The target was a Sushi domain-containing protein from Salmonidae.

Target sequence: MKEIPLSVIIVLHIWSYGVKAQESGKGCQRPQLDNGFVDPEQNMYQDGMTLTYACDKGLKTPMEGWWGMITCENGRWSDTPLCTASRSCDAPPQVNHATVVQQYQNNFIDGSKVVYKCKRSYIMEGNADVVCLLGEWTSTPTCSHEALRKCRDNEFQCNNRRCIPTIWRCDKDDDCSDNSDEENCEYELPCHPIQVMKM

Starting nanobody, numbered sequentially along the chain: EVQLVESGGGLVQAGGSLRLSCAASGSIFGRFLMRWYRQAPGKQRELVASIFSSGRINYVDSVKGRFTISRDNAENTLYLQMNSLKPEDTAVYYCWDLIVDGTIYSYWGQGTQVTVSS

Predicted starting complex, target first:
């Protein structure tokens, strides 16, 4: 009773699974592309497959040239193909407590990238890179003072969003620098439990 | 990763109205452009309406004045109000999101059927 060698079984599984093993990652559906075309043209693309897209005459990709390449990565394209007429954005949006790293530009065409940097002692939330896409700027970051982190359980958040120890509230000293730690003090502890719940 | 689910489709008489909804779940940070597409039987999928995060709106000519795209950021929901419906509006309607977060990502809903009877 000698069975088929295990190595033959493994090889056969690998061979029969060789094409399908690449499907262990999810395939991608044909990407929607207005005003352009893709090659190869398929309804589904296997994981790891690359396609090329090109724009109709007179149109371009937002970042460069007439064409691009994207790769299917576990059910998701590595980028989104777009074809558009060349467009310009207005000046980049101003962001409180931030500056644009580049010095000065007059023109911001589709694909232009600007990089924001928060001022010293400010923490950035969001993406520093902001791109002109389809004539619109992508989302800008925000910059908040590093002291605006969520206060600990034993801290009071001032109106200027600083955190101070709760025991400093209502102590007749302006520890918030905006006097909000001394507001609504009836000199009882804990301060204002009922007023917090008014609806 | 974002998941989009359309609802509100159905059968309606010509001249009637429907409101489509597209609920988004998952990480919607960097949401930049939202669209409705439709695909009639035997035809290619076509753009219907777009709304940018800035609020700029575009419509295809065949629906201008009849359809209104809108959104509710608190509910992460995209809407398409369809009025004065015509049999040629019969299609599967898809919502589509473009997210920009270092890379340009796009996501499709599964679609909702709209059928306008004469």
């Amino acid at each position: 009773m000698k069975e088929i060698p295990l190595s033959v079984i493994i090889v056969l599984h690998i061979w029969s699974y060789g094409v399908k093993a690449q499907e262990s990652g999810k395939g991608c559906q044909r990407p929607q592309l207005d005003n352009g075309f893709v090659d190869p043209e398929q309804n589904m693309y296997q994981d790891g497959m690359t396609l090329t897209y090109a724009c109709d005459k007179g149109l371009k990709t937002p970042m460069e040239g007439w064409w691009g390449m994207i790769t299917c990565e576990n059910g998701r394209w590595s980028d989104t193909p777009l074809c558009t007429a060349s467009r310009s954005c207005d000046a980049p949006p101003q962001v409180n407590h931030a500056t644009v790293v580049q010095q000065y530009q007059n023109n911001f065409i589709d694909g232009s990238k600007v990089v924001y940097k928060c001022k010293r002692s400010y923490i950035m939330e969001g993406n520093a890179d902001v791109v002109c896409l389809l004539g619109e700027w992508t989302s800008t970051p925000t910059c908040s003072h590093e002291a605006l982190r969520k206060c600990r359980d034993n801290e009071f958040q001032c109106n200027n969003r600083r955190c101070i120890p709760t025991i400093w509230r209502c102590d007749k000293d302006d520890d918030c620098s905006d006097n909000s730690d001394e507001e609504n003090c009836e000199y009882e502890l804990p301060c204002h439990p009922i007023q917090v719940m008014k609806m | 990763e974002v998941q989009l689910v359309e609802s509100g489709g159905g059968l309606v008489q010509a001249g009637g109205s429907l409101r489509l909804s597209c609920a988004a779940s998952g990480s919607i940070f960097g949401r930049f452009l939202m669209r409705w597409y439709r695909q009639a039987p035997g035809k290619q999928r076509e753009l219907v309406a777009s709304i940018f995060s800035s609020g700029r709106i575009n419509y295809v000519d065949s629906v201008k004045g009849r359809f209104t795209i809108s959104r509710d950021n608190a509910e992460n929901t995209l809407y398409l109000q369809m009025n004065s419906l015509k049999p040629e509006d019969t299609a599967v309607y898809y919502c589509w999101d473009l997210i920009v977060d270092g890379t340009i990502y796009s996501y499709w809903g599964q679609g909702t059927q709209v059928t306008v009877s004469s």

All the structures and binding effects described here were computed rather than measured.

## Position 104

The first mutant, I104Q, was predicted to reduce affinity sharply. In the binder's CDR3, Ile104 had packed against the target's Thr80 and Leu133 and hydrogen-bonded to Thr80 backbone to backbone. The mutant could not be placed reliably. Glutamine keeps the backbone groups, so the likely problem was a polar amide replacing hydrophobic packing.

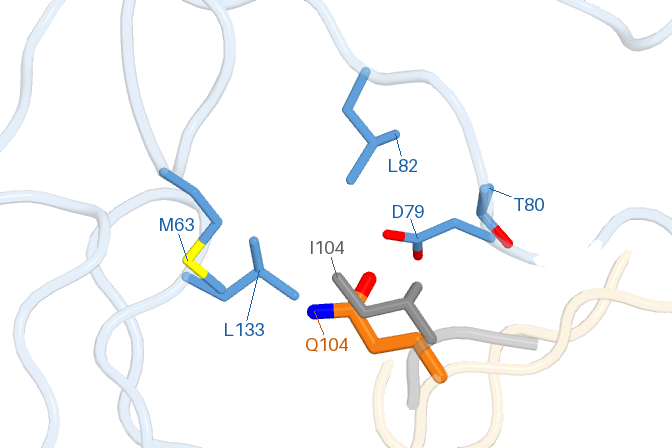
I104Q overlaid on the earlier pose near target Thr80 and Leu133, with the old side chain gray, the new one orange and target residues blue. In every panel, a dashed line is a polar contact in that particular model; the text goes by what most predictions agree on, which may be fewer bonds.

## Positions 29, 103 and 105

F29S/T103S/Y105R was predicted to bind about as tightly as the starting design, which we kept. In CDR1, serine gave up Phe29's contact with target Gly126. In CDR3, Ser103 only grazed target Asp79, while Arg105 brought a positive charge near the target's Arg76. These positions seemed tolerant, although opposing effects could have cancelled.

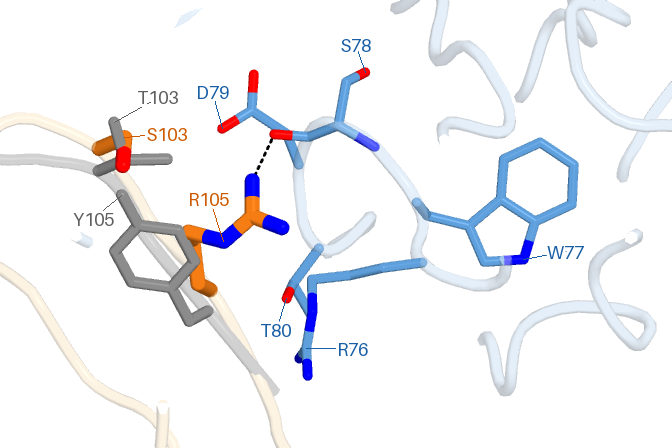
Y105R and T103S beside target Arg76, Ser78, Asp79 and Thr80.

## Position 52

With F52W, the modelled complex weakened greatly. Phe52 in CDR2 had rested against target Leu134 and Glu136, and tryptophan yielded no dependable binding arrangement. Both residues are aromatic, so the larger indole may simply have fitted badly.

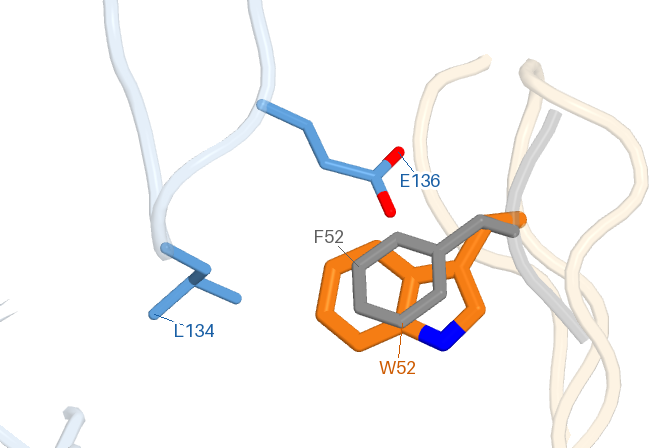
F52W beside target Leu134 and Glu136.

## Positions 32, 103 and 104

F32G/T103K/I104T brought a large loss of predicted affinity and left the binder's position uncertain. Glycine removed a CDR1 ring that had lain against target Leu133, Glu136 and Thr138. Threonine made position 104 smaller and more polar, and lysine added charge at the peripheral position 103. Lost packing was a plausible cause, but no single substitution could be blamed.

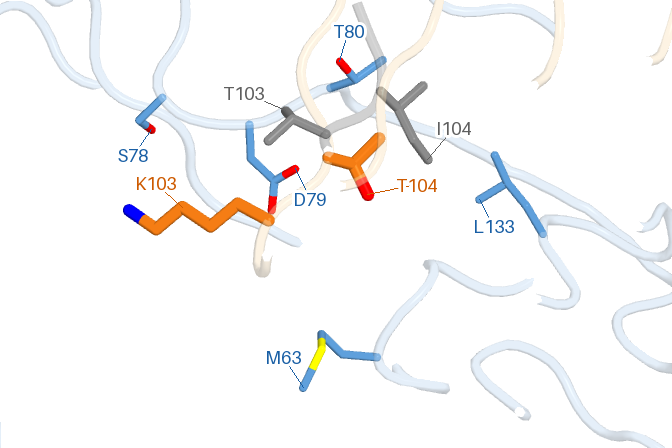
I104T and T103K near target Asp79, Thr80 and Leu133.

## Position 100

V100Q was expected to bind far less tightly than the best design so far. Val100 in CDR3 had packed against target Thr138, and with glutamine no convincing complex emerged. A longer, polar side chain apparently could not stand in for compact valine.

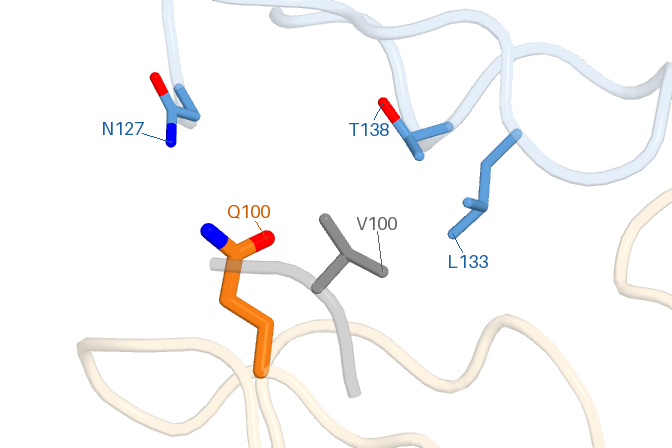
V100Q overlaid on the earlier pose near target Asn127, Leu133 and Thr138.

## Position 98

Owing to L98T, the computed complex weakened, though less severely. Leu98 in CDR3 had leaned on target Thr80, and the mutant's placement was unreliable. Threonine probably lacked the reach and nonpolar surface to maintain that contact.

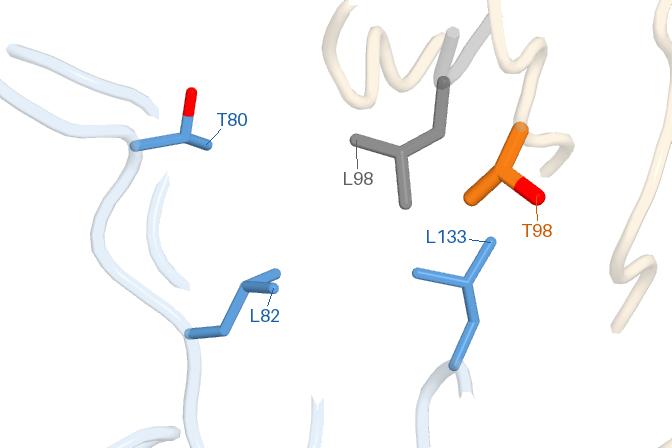
L98T near target Thr80, Leu82 and Leu133.

## Positions 98, 102 and 104

L98F/G102D/I104T strongly reduced predicted affinity, again without a trustworthy pose. It altered two binder side chains that had packed on target Thr80, enlarging one and shrinking the other. It also put a charge in place of flexible Gly102, which had brushed target Asn127. Any of these could have disturbed CDR3.

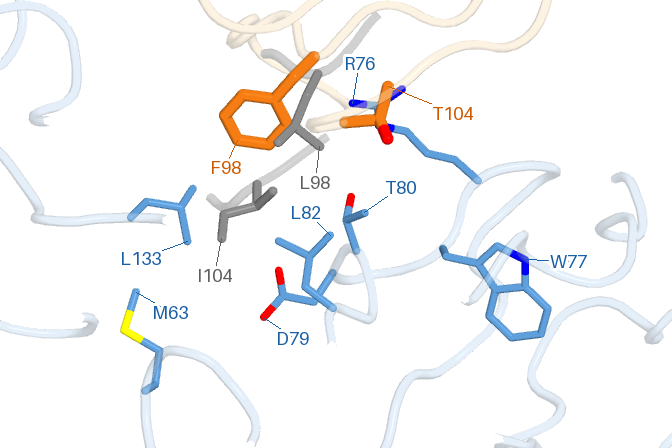
I104T and L98F overlaid on the earlier pose around target Thr80, Leu82 and Leu133.

## Position 31

R31I was predicted to bind far more tightly and became the best design so far. Arg31 in CDR1 had only skimmed target Ser139, and isoleucine made no lasting target contact, so direct contacts did not explain the gain. Removing the charge or changing the loop's preferred shape may have helped. We carried R31I forward.

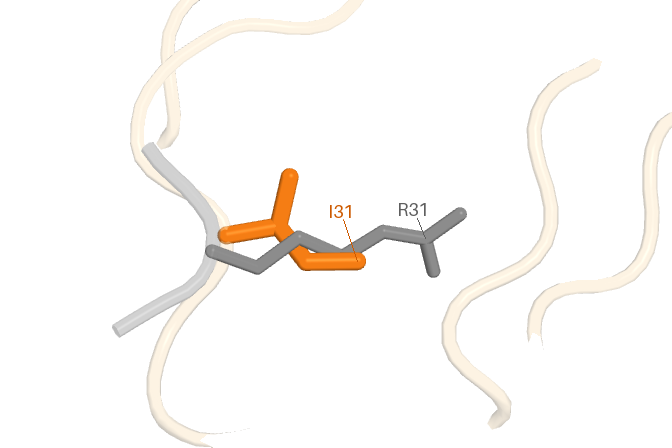
R31I, with no target residue close enough to be drawn.

## Positions 32, 104 and 106

With F32S/I104T/S106Y, the modelled complex weakened greatly and could not be resolved with confidence. Serine removed the binder's Phe32 ring, and threonine replaced Ile104, which by now also packed on target Pro62. Tyrosine displaced CDR3's Ser106, which had hydrogen-bonded to target Thr80 through both side chain and backbone. With three contact residues changed, their effects were inseparable.

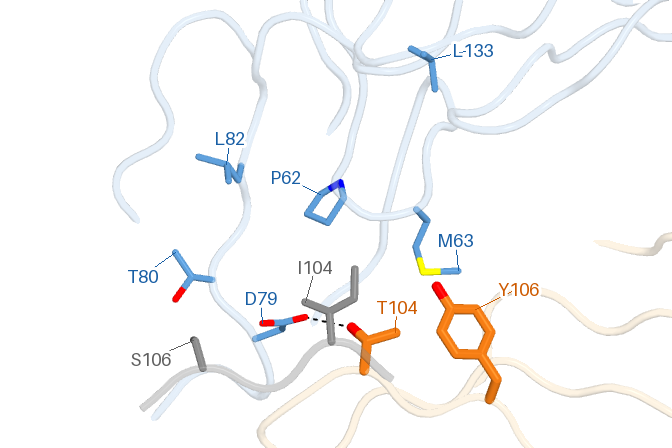
I104T and S106Y near target Pro62, Asp79, Thr80 and Leu133.

## Position 107

Y107L caused a steep drop in predicted affinity. Tyr107 in CDR3 had packed against target Arg76, and the leucine mutant found no reliable pose. An aromatic ring offers arginine a flat face and can attract its positive charge, which may be why an aliphatic replacement fell short.

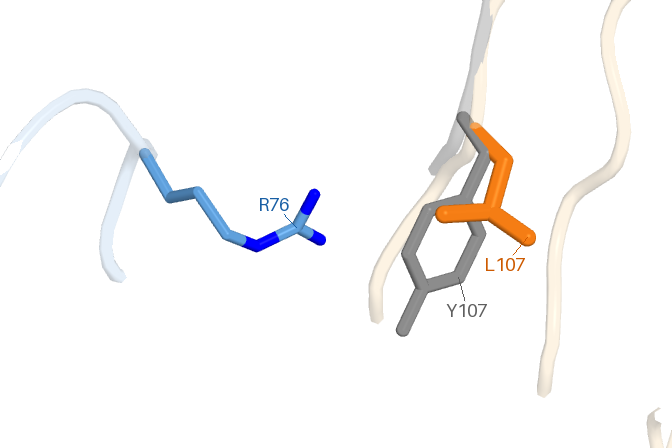
Y107L overlaid on the earlier pose beside target Arg76.

## Positions 30, 103 and 105

G30P/T103S/Y105N was expected to bind more tightly than the best design so far, and all three substitutions joined R31I. In CDR1, Pro30 packed against target Ser139, where glycine had made no stable contact. Ser103 touched target Asp79 more lightly than threonine had, and Asn105, like tyrosine, only grazed target Arg76 and Thr80. Proline's new contact and rigidity offered an explanation, but it was never tested alone.

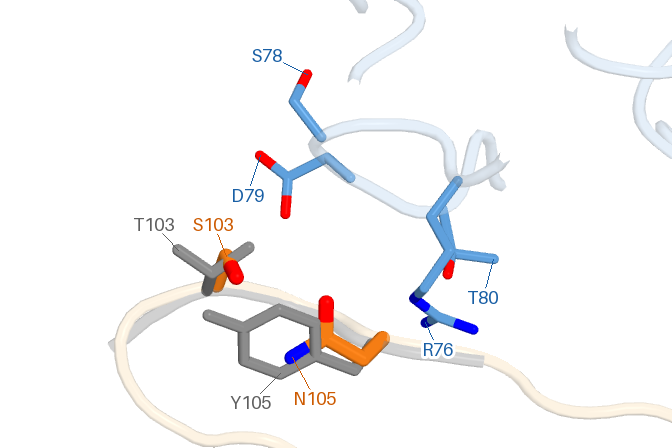
T103S and Y105N beside target Arg76, Ser78, Asp79 and Thr80.

## Position 106

Owing to S106Y alone, the computed complex became much weaker, with no credible pose. Ser106 had sat closely against target Thr80, hydrogen-bonding to it and, through the binder's backbone, to target Arg76. Tyrosine keeps a hydroxyl but holds it far out on a bulky ring, which probably disrupted this close approach. That could also have contributed to the loss with F32S/I104T/S106Y.

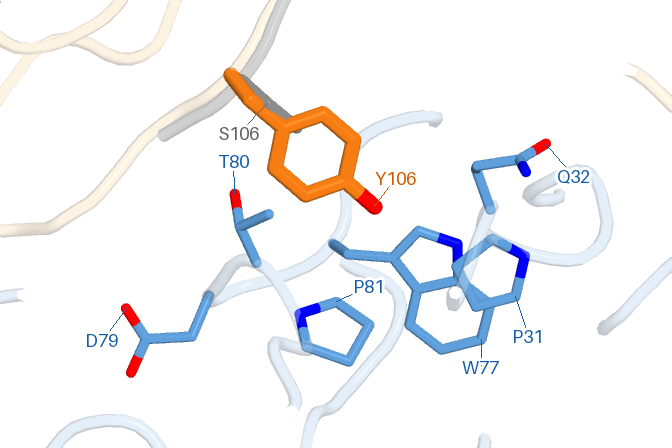
S106Y overlaid on the earlier pose near target Gln32, Thr80 and Pro81.

## Position 100 again

V100I reduced predicted affinity by a large margin. Isoleucine kept the contact with target Thr138 and added one with target Leu133, but the binder's Pro30 lost its contact with target Ser139. One extra carbon may have shifted how the loops sat. Since both polar glutamine and nonpolar isoleucine fared badly, size seemed to matter here.

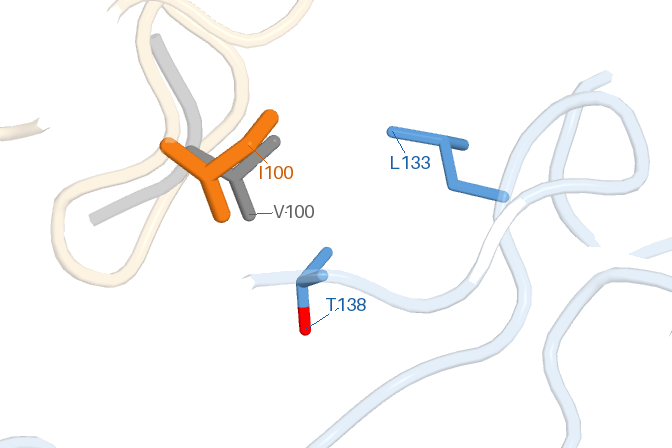
V100I beside target Leu133 and Thr138.

## Positions 32, 33 and 98

F32M/L33K/L98P was predicted to bind far less tightly, and its placement was doubtful. Flexible methionine replaced the binder's Phe32 ring, lysine put a charge where Leu33 had brushed target Leu134, and proline replaced the leucine packing on target Thr80. Each change was potentially disruptive, but this mutant could not distinguish among them.

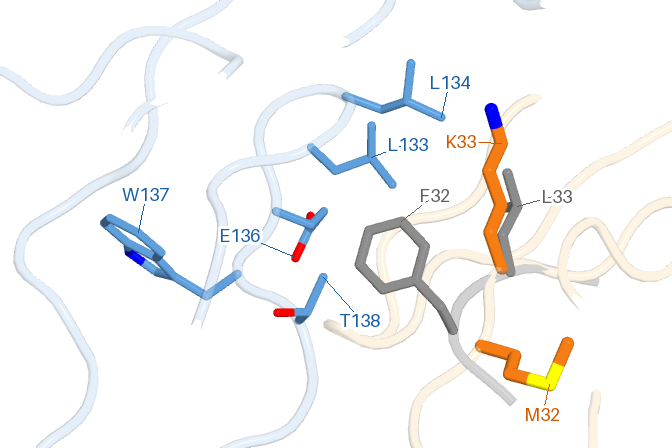
F32M and L33K overlaid on the earlier pose near target Leu133, Leu134, Glu136 and Thr138.

## Position 33

With L33M, the modelled complex weakened, and we kept leucine. Methionine at this CDR1 position packed against target Leu134, which leucine had scarcely reached. The added contact did not explain the loss, though methionine's greater flexibility may have carried a cost.

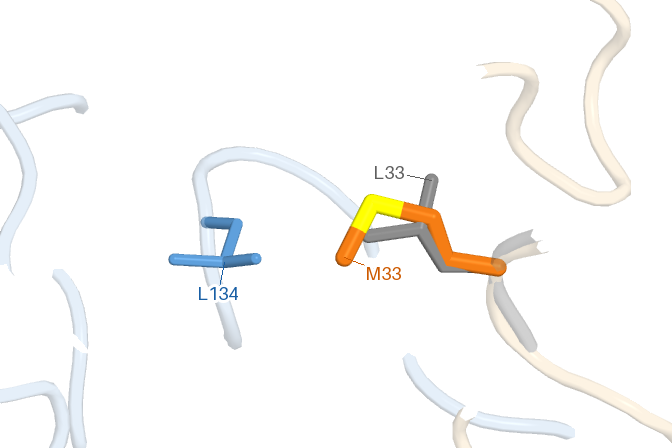
L33M beside target Leu134.

## The design and its interface

The best design overall was G30P/R31I/T103S/Y105N. It was predicted to bind far better than the start, with moderate confidence in the modelled interface.

Final sequence: EVQLVESGGGLVQAGGSLRLSCAASGSIFPIFLMRWYRQAPGKQRELVASIFSSGRINYVDSVKGRFTISRDNAENTLYLQMNSLKPEDTAVYYCWDLIVDGSINSYWGQGTQVTVSS

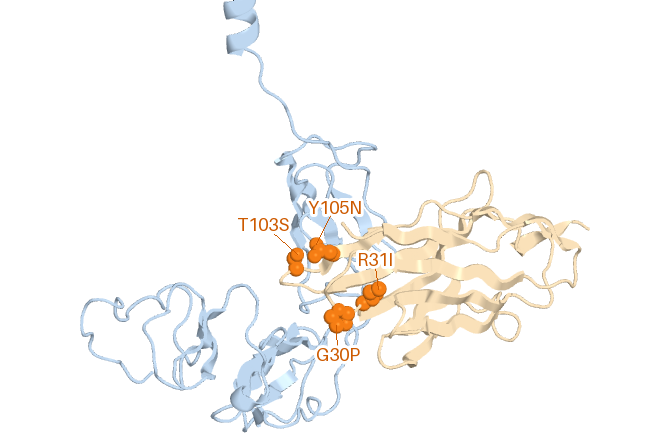
The final complex, with the target pale blue, the binder pale orange and side chains differing from the start shown as orange spheres.

The predictions favored preserving the binder's main contacts on the target's loops. Around target Thr80, that meant hydrophobic Leu98 and Ile104 and a small Ser106, together with their packing and CDR3's backbone hydrogen bonds. Target Arg76 was better served by aromatic Tyr107 than by leucine. Across the target's Leu133 to Thr138 stretch, the models favored compact Val100 and Phe52 rather than larger relatives. Binder Phe32 also packed there, although it was only ever replaced in combinations.

Other contacts persisted without being tested. The binder's Ser54 and Arg56 made a hydrogen bond and a salt bridge, respectively, to target Glu136. Framework residues Tyr37, Arg45 and Trp108 packed on target Gln32, and Tyr37 hydrogen-bonded to target Asp34.

The predicted gains came at the margins, from isoleucine at binder position 31 and from proline at 30 combined with small polar residues at 103 and 105. Overall, the predictions favored exploring those edges while avoiding added bulk at 52, 100 and 106, polar replacements at 98, 100 and 104, and methionine at 33, despite its extra contact.